Client: The target is a carrier domain-containing protein from Nocardia.

Target sequence: MDENEVRDQVRELVGRHAPQPSAELAADDVLAEQLGYDSLALIELALGLQVRFGIDAGGDSGATNVVTVGDIEQMVCDALRAKQP

Starting minibinder: SKYALRYILHLVRRIYDLADNLPAEHPDDIRDAREVMRLSRDLEREVVRALDGPEEEVPEAVANRLVSMLENIFARALATISQVQRRLRAAHQ

Backbone model:
């Protein structure tokens, strides 16, 4: 799956689980402030990412710096790249 | 409120199922996954008990404690998933 498709699927999941949904998401949209993410919504998103991509969203790959939609997209792309042999 | 508790219940059940279905083979990973499952059942019982109360409102302190328990269980689950995946990758190299 190419990275553009991954980013599209990640953005769809982020929008689906956002407490404040938006029809148009941009990479610099802030999860907590603009989409309303709280800790329960973040857990829901992380579970969805695990199910769809088979990744551990809270692994070693920079989970502490996830602030925006683009941060989630980059984290997933990096995790999938690392998952390949 | 009870809506938040129902959402916690939904999430902890998903975490239980995730741990139950981990392809853990190493004894430490099996033990860790079972601990996640046990903690998830304990939280589930506490949430169900809180939902069975007659009040429409749940004290904020109770809800906050249940959220903290969920966050701890989730962190344990992610650590276990990460270790299982690392071992599976090493086995398939």
């Amino acid at each position: 799956m190419d990275e553009n498709e991954v980013r599209d699927q990640v953005r769809e999941l982020v929008g689906r689980h956002a407490p404040q949904p938006s029809a148009e998401l941009a990479a610099d949209d802030v999860l907590a402030e603009q989409l309303g993410y709280d800790s329960l919504a973040l857990i829901e998103l992380a579970l969805g990412l695990q199910v769809r991509f088979g990744i551990d969203a809270g692994g070693d790959s920079g989970a502490t710096n996830v602030v925006t939609v683009g941060d989630i997209e980059q984290m997933v792309c990096d995790a999938l790249r690392a998952k390949q042999p | 409120s009870k809506y938040a508790l129902r959402y916690i219940l939904h999430l902890v059940r998903r975490i239980y199922d995730l741990a139950d279905n981990l392809p853990a083979e190493h004894p430490d990973d099996i033990r860790d996954a079972r601990e996640v499952m046990r903690l998830s059942r304990d939280l589930e019982r506490e949430v169900v008990r809180a939902l069975d109360g007659p009040e429409e409102e749940v004290p904020e302190a109770v809800a906050n404690r249940l959220v903290s328990m969920l966050e701890n269980i989730f962190a344990r689950a992610l650590a276990t998933i990460s270790q299982v995946q690392r071992r599976l990758r090493a086995a398939h190299q």

Consultant: Every structure and every change in binding discussed here is a prediction, with no measurement behind it.

Client: What does His10Lys do in the binder's first helix?

Consultant: Predicted affinity is about the same, so the starting design stays. The histidine's hydrogen bond to target Glu44 becomes a salt bridge, and binder Tyr7 gains a hydrogen bond to the same glutamate. The charges suit each other, but the new contacts bring no clear benefit.

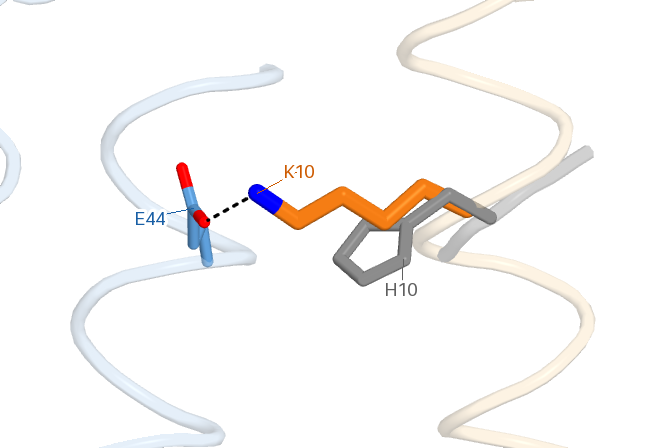
His10Lys beside target Glu44, with the old side chain gray, the new one orange and the target's residues blue. Here and below, any dashes link polar atoms that lie close in one sampled model; the text follows the consensus of the predictions, so the two can differ.

Client: And Arg14Pro, one turn along?

Consultant: That mutant is predicted to bind far worse. Arg14 forms a salt bridge with target Glu44 and lies against Leu47, whereas with proline no reliable binding arrangement emerges. Proline lacks the backbone NH that a helix needs, so it probably distorts the helix as well as removing those contacts.

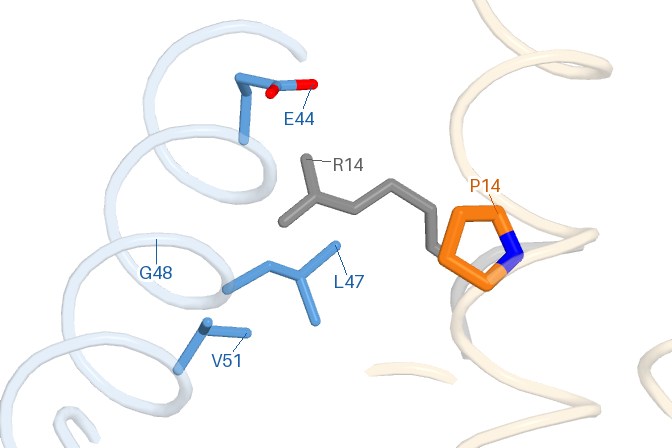
Arg14Pro laid onto the earlier design's pose, near target Glu44, Leu47, Gly48 and Val51.

Client: What about Arg14Glu?

Consultant: Predicted affinity is far lower, and Arg14 stays. The mutant cannot be placed on the target with confidence. Glutamate is comfortable in helices, so the likely trouble is charge: it puts an acid where arginine pairs with the target's acidic Glu44.

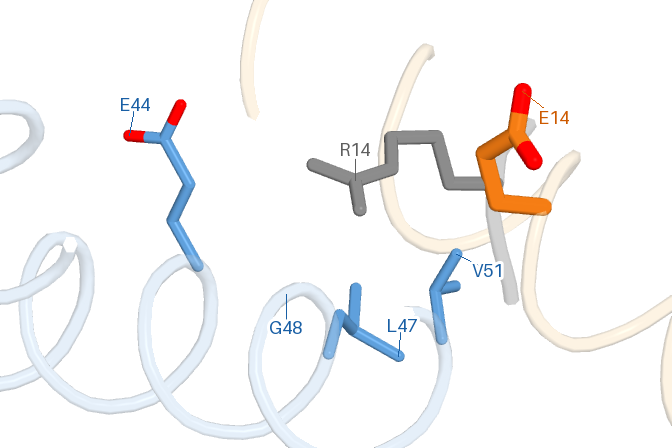
Arg14Glu with target Glu44, Leu47, Gly48 and Val51.

Client: How does Ser82Tyr fare, in the third helix?

Consultant: It is computed to be highly unfavorable and is dropped. Serine only grazes target Asp56, and the tyrosine mutant has no dependable bound structure. There may be too little room for a ring, even though the original contact is light.

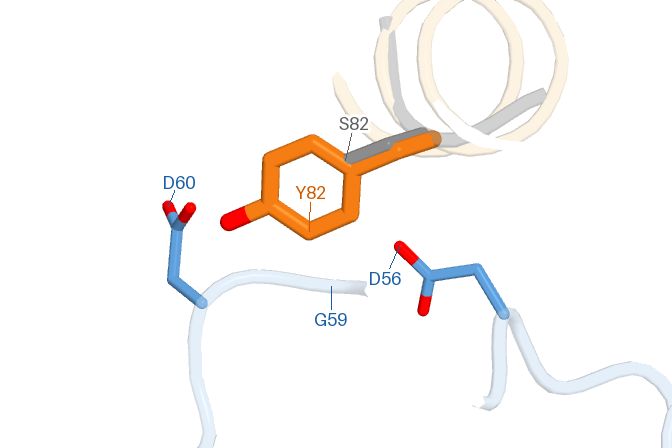
Ser82Tyr overlaid on the earlier design's pose, with target Asp56, Gly59 and Asp60.

Client: What happens with Leu78Met, in the same helix?

Consultant: Predicted affinity is higher, making this the best design so far. Leucine just brushes target Gly58, while methionine rests against both Asp56 and Gly58. Binder Phe74 also reaches Gly58, and binder Tyr7 gains a hydrogen bond to target Glu44. The longer, unbranched side chain probably follows this target loop more closely.

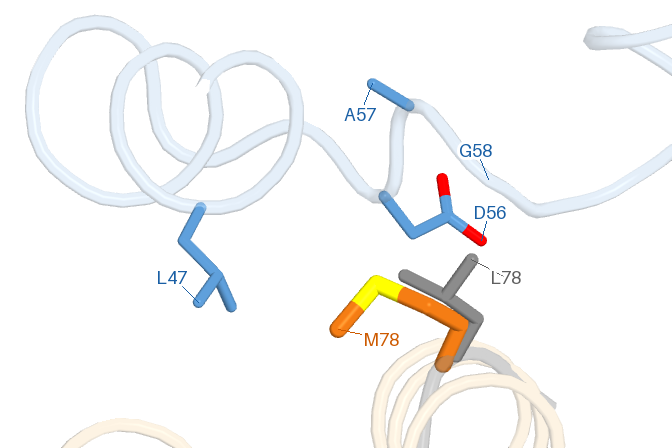
Leu78Met among target Leu47, Asp56, Ala57 and Gly58.

Client: And adding Ile81Trp?

Consultant: The mutant is predicted to bind better, so Trp81 is carried forward with Met78. Isoleucine at this third-helix position hardly reaches target Asp56. Tryptophan spreads over target Gln50 and the loop residues Gly54, Ile55 and Asp56, and binder Tyr7 picks up target Ala41. The broad ring seems to cover surface that isoleucine leaves open.

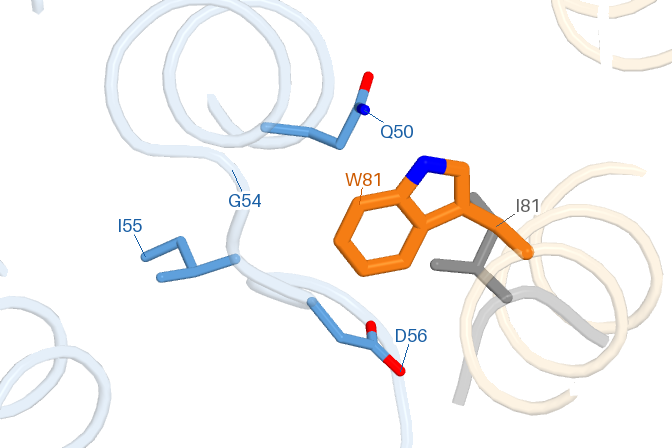
Ile81Trp with target Gln50, Gly54, Ile55 and Asp56.

Client: What does Phe74Ser do?

Consultant: It lowers predicted affinity sharply and is not kept. From the third helix, Phe74 contacts target Ile43, Ala46, Leu47 and Gly58. With serine, no convincing complex is predicted, presumably because a small polar group cannot cover that hydrophobic patch.

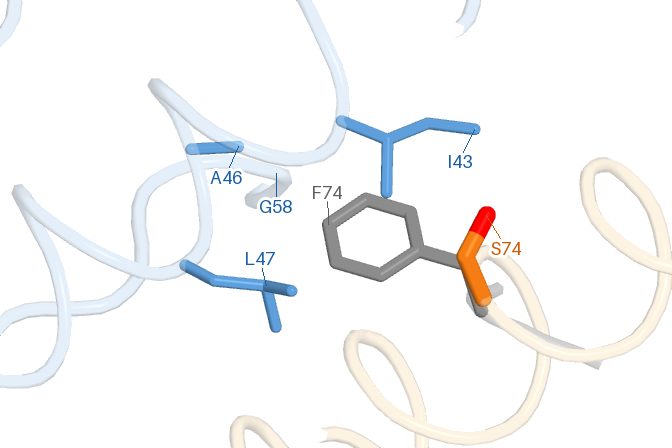
Phe74Ser facing target Ile43, Ala46, Leu47 and Gly58.

Client: How about Ala4Ile and Tyr7Arg together, in the first helix?

Consultant: The pair is computed to be favorable, and both join the best design so far. Alanine scarcely meets target Leu40, while isoleucine sits against it. Tyr7 lies along target Leu40, Ala41 and Glu44; arginine keeps Leu40 and forms a salt bridge with Asp38. Added hydrophobic contact and charge pairing could both help, but this mutant cannot separate them.

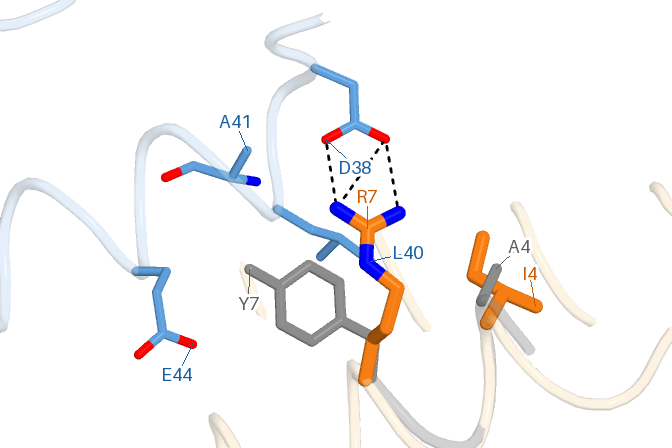
Ala4Ile and Tyr7Arg with target Asp38, Leu40, Ala41 and Glu44.

Client: What comes of Ala50Leu?

Consultant: Predicted binding is essentially unchanged, so alanine stays. This position is in the second helix, and neither side chain makes lasting contact with the target, which likely explains the indifference.

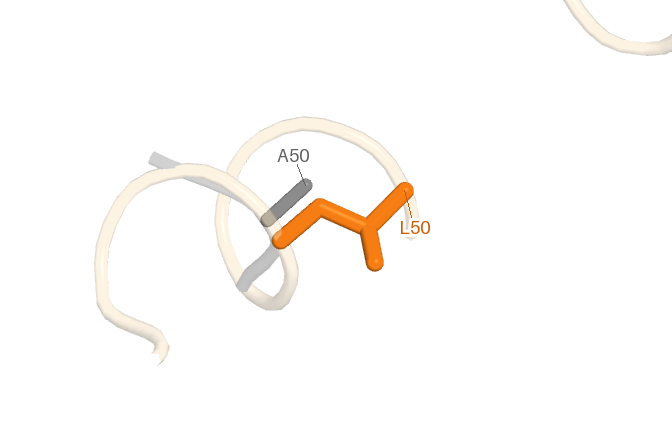
Ala50Leu, with no target residue close enough to be drawn.

Client: And Arg7Met?

Consultant: This mutant is predicted to bind worse, and Arg7 is retained. Methionine loses the salt bridge to target Asp38 and only skims Leu40 and Glu44. Since Ile4 is present in both designs, this suggests that arginine contributes something a long neutral side chain does not supply.

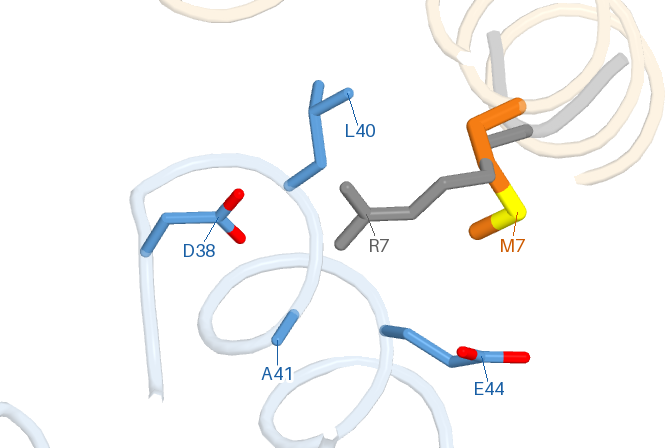
Arg7Met near target Asp38, Leu40, Ala41 and Glu44.

Client: What is the result for Arg14Lys?

Consultant: The edit is computed to be roughly neutral and is not adopted. Lysine keeps the salt bridge to target Glu44 but gives up the contact with Leu47. Set beside proline and glutamate, it suggests that either positive, helix-compatible residue serves here.

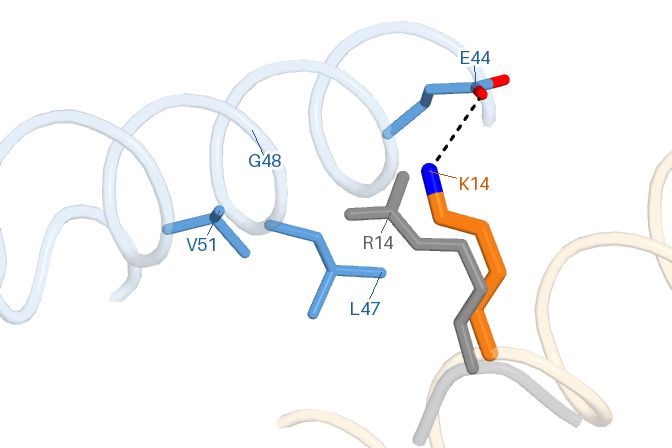
Arg14Lys with target Glu44, Leu47, Gly48 and Val51.

Client: How does Phe74Ile compare with the best design so far?

Consultant: Its predicted affinity is far lower, so Phe74 stays. Where the ring spans target Ile43, Ala46, Leu47 and Gly58, isoleucine yields no trustworthy placement of the binder. Being hydrophobic is apparently not enough, and the ring's reach and flat shape probably matter.

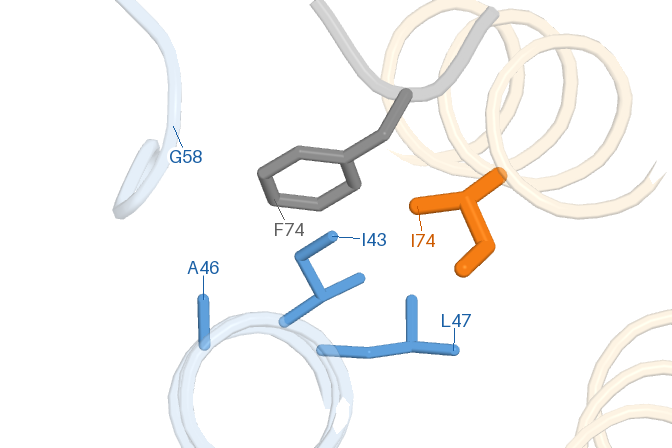
Phe74Ile opposite target Ile43, Ala46, Leu47 and Gly58.

Client: What about His10Tyr?

Consultant: Computed affinity hardly moves, and histidine remains. Tyrosine trades the hydrogen bond to target Glu44 for a glancing contact, and binder Arg14 loses its salt bridge to that residue. That bridge therefore seems dispensable, so its loss alone is unlikely to explain Arg14Pro or Arg14Glu.

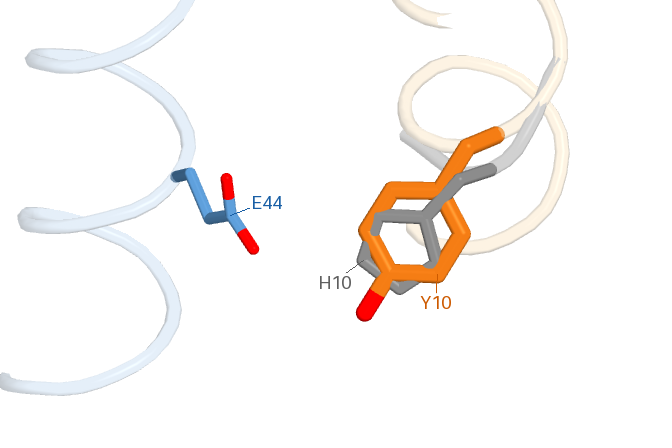
His10Tyr beside target Glu44.

Client: And Glu71Leu with Phe74Trp, both in the third helix?

Consultant: Together they are computed to be strongly unfavorable, and neither is kept. Leucine loses the glutamate's hydrogen bond to target Ser39 and only brushes Ser39 and Ile43. Tryptophan still covers target Ile43, Ala46 and Leu47 but misses Gly58, while binder Ile8 and Val67 both lose touch with target Leu40. The larger ring may shift the binder, or the hydrogen bond may help seat it; neither edit can be blamed alone.

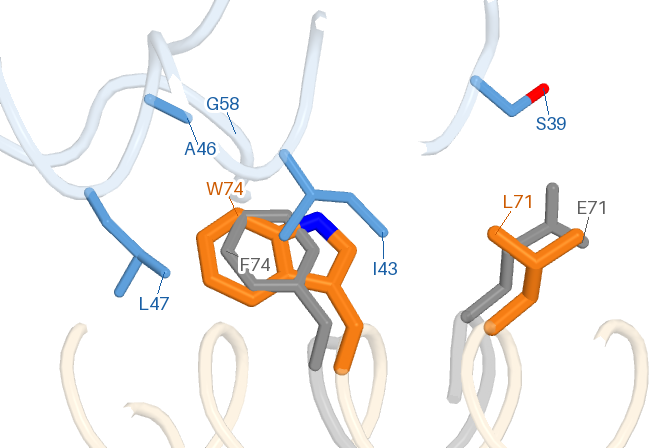
Glu71Leu and Phe74Trp with target Ser39, Ile43, Ala46, Leu47 and Gly58.

Client: What do Ile8Lys and Arg14Met do together in the first helix?

Consultant: The mutant is predicted to bind far worse and is set aside. Ile8 normally leans on target Leu40, and Arg14 engages Glu44 and Leu47, but the mutant's bound position is too uncertain to read contacts from. A charge beside Leu40 could be costly, as could losing the positive charge near Glu44, and their shares are unknown.

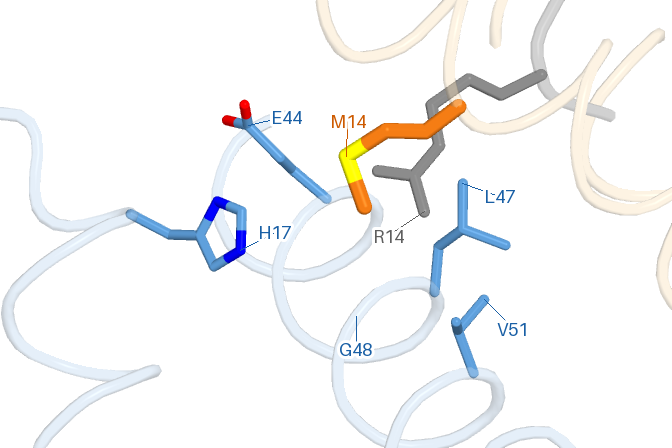
Arg14Met with target His17, Glu44, Leu47, Gly48 and Val51.

Client: What does His10Arg give?

Consultant: Predicted affinity is about level, so His10 stays. Arginine replaces the hydrogen bond to target Glu44 with a salt bridge, while binder Arg14 loses its own. The two arginines may simply be trading one partner.

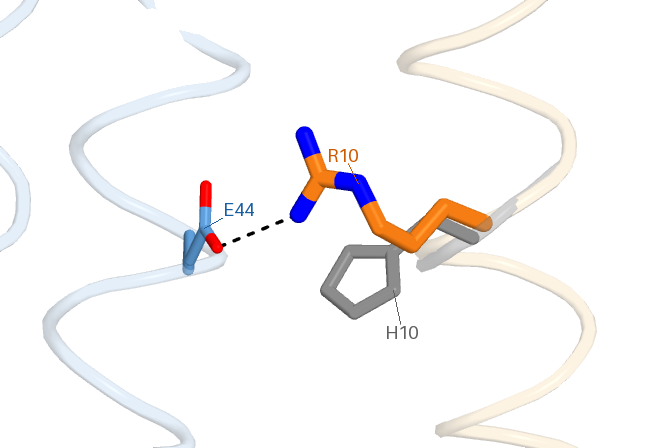
His10Arg beside target Glu44.

Client: Which design comes out best overall?

Consultant: The one carrying Ala4Ile, Tyr7Arg, Leu78Met and Ile81Trp. It is predicted to bind far better than the start, and its interface is modelled with confidence.

Final sequence: SKYILRRILHLVRRIYDLADNLPAEHPDDIRDAREVMRLSRDLEREVVRALDGPEEEVPEAVANRLVSMLENIFARAMATWSQVQRRLRAAHQ

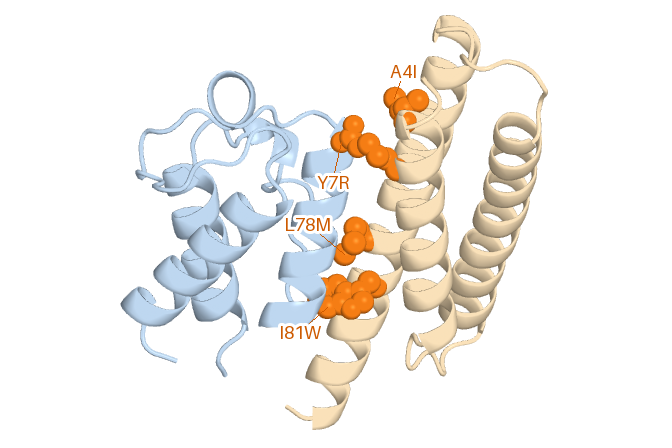
The whole final complex, with the target pale blue, the binder pale orange and the side chains that differ from the start as orange spheres.

Client: So what does this target want from a binder?

Consultant: The predictions favor hydrophobic cover for target Leu40, Ile43, Ala46 and Leu47, supplied by the binder's first and third helices. Binder Ile4, Ile8, Leu11 and Val67 gather around Leu40, while Leu11 and Leu70 meet Ile43. At binder position 74, phenylalanine fares best among the residues tried. Toward the target loop from Gly54 to Gly58, the favored side chains are a flexible methionine at 78, a broad tryptophan at 81 and a small serine at 82, which hydrogen-bonds to target Asp56 in the final design.

Around that core, they favor arginine at binder position 7 for target Asp38, and arginine or lysine at 14 near target Glu44. Binder Glu71 hydrogen-bonds to target Ser39, though its own importance is not isolated. Position 10 accepts histidine, lysine, arginine or tyrosine about equally, and leucine at 50, away from the interface, adds nothing.

The predictions argue against proline or glutamate at 14, serine or isoleucine at 74, tyrosine at 82 and methionine at 7. They also disfavor Glu71Leu combined with Phe74Trp, and Ile8Lys combined with Arg14Met.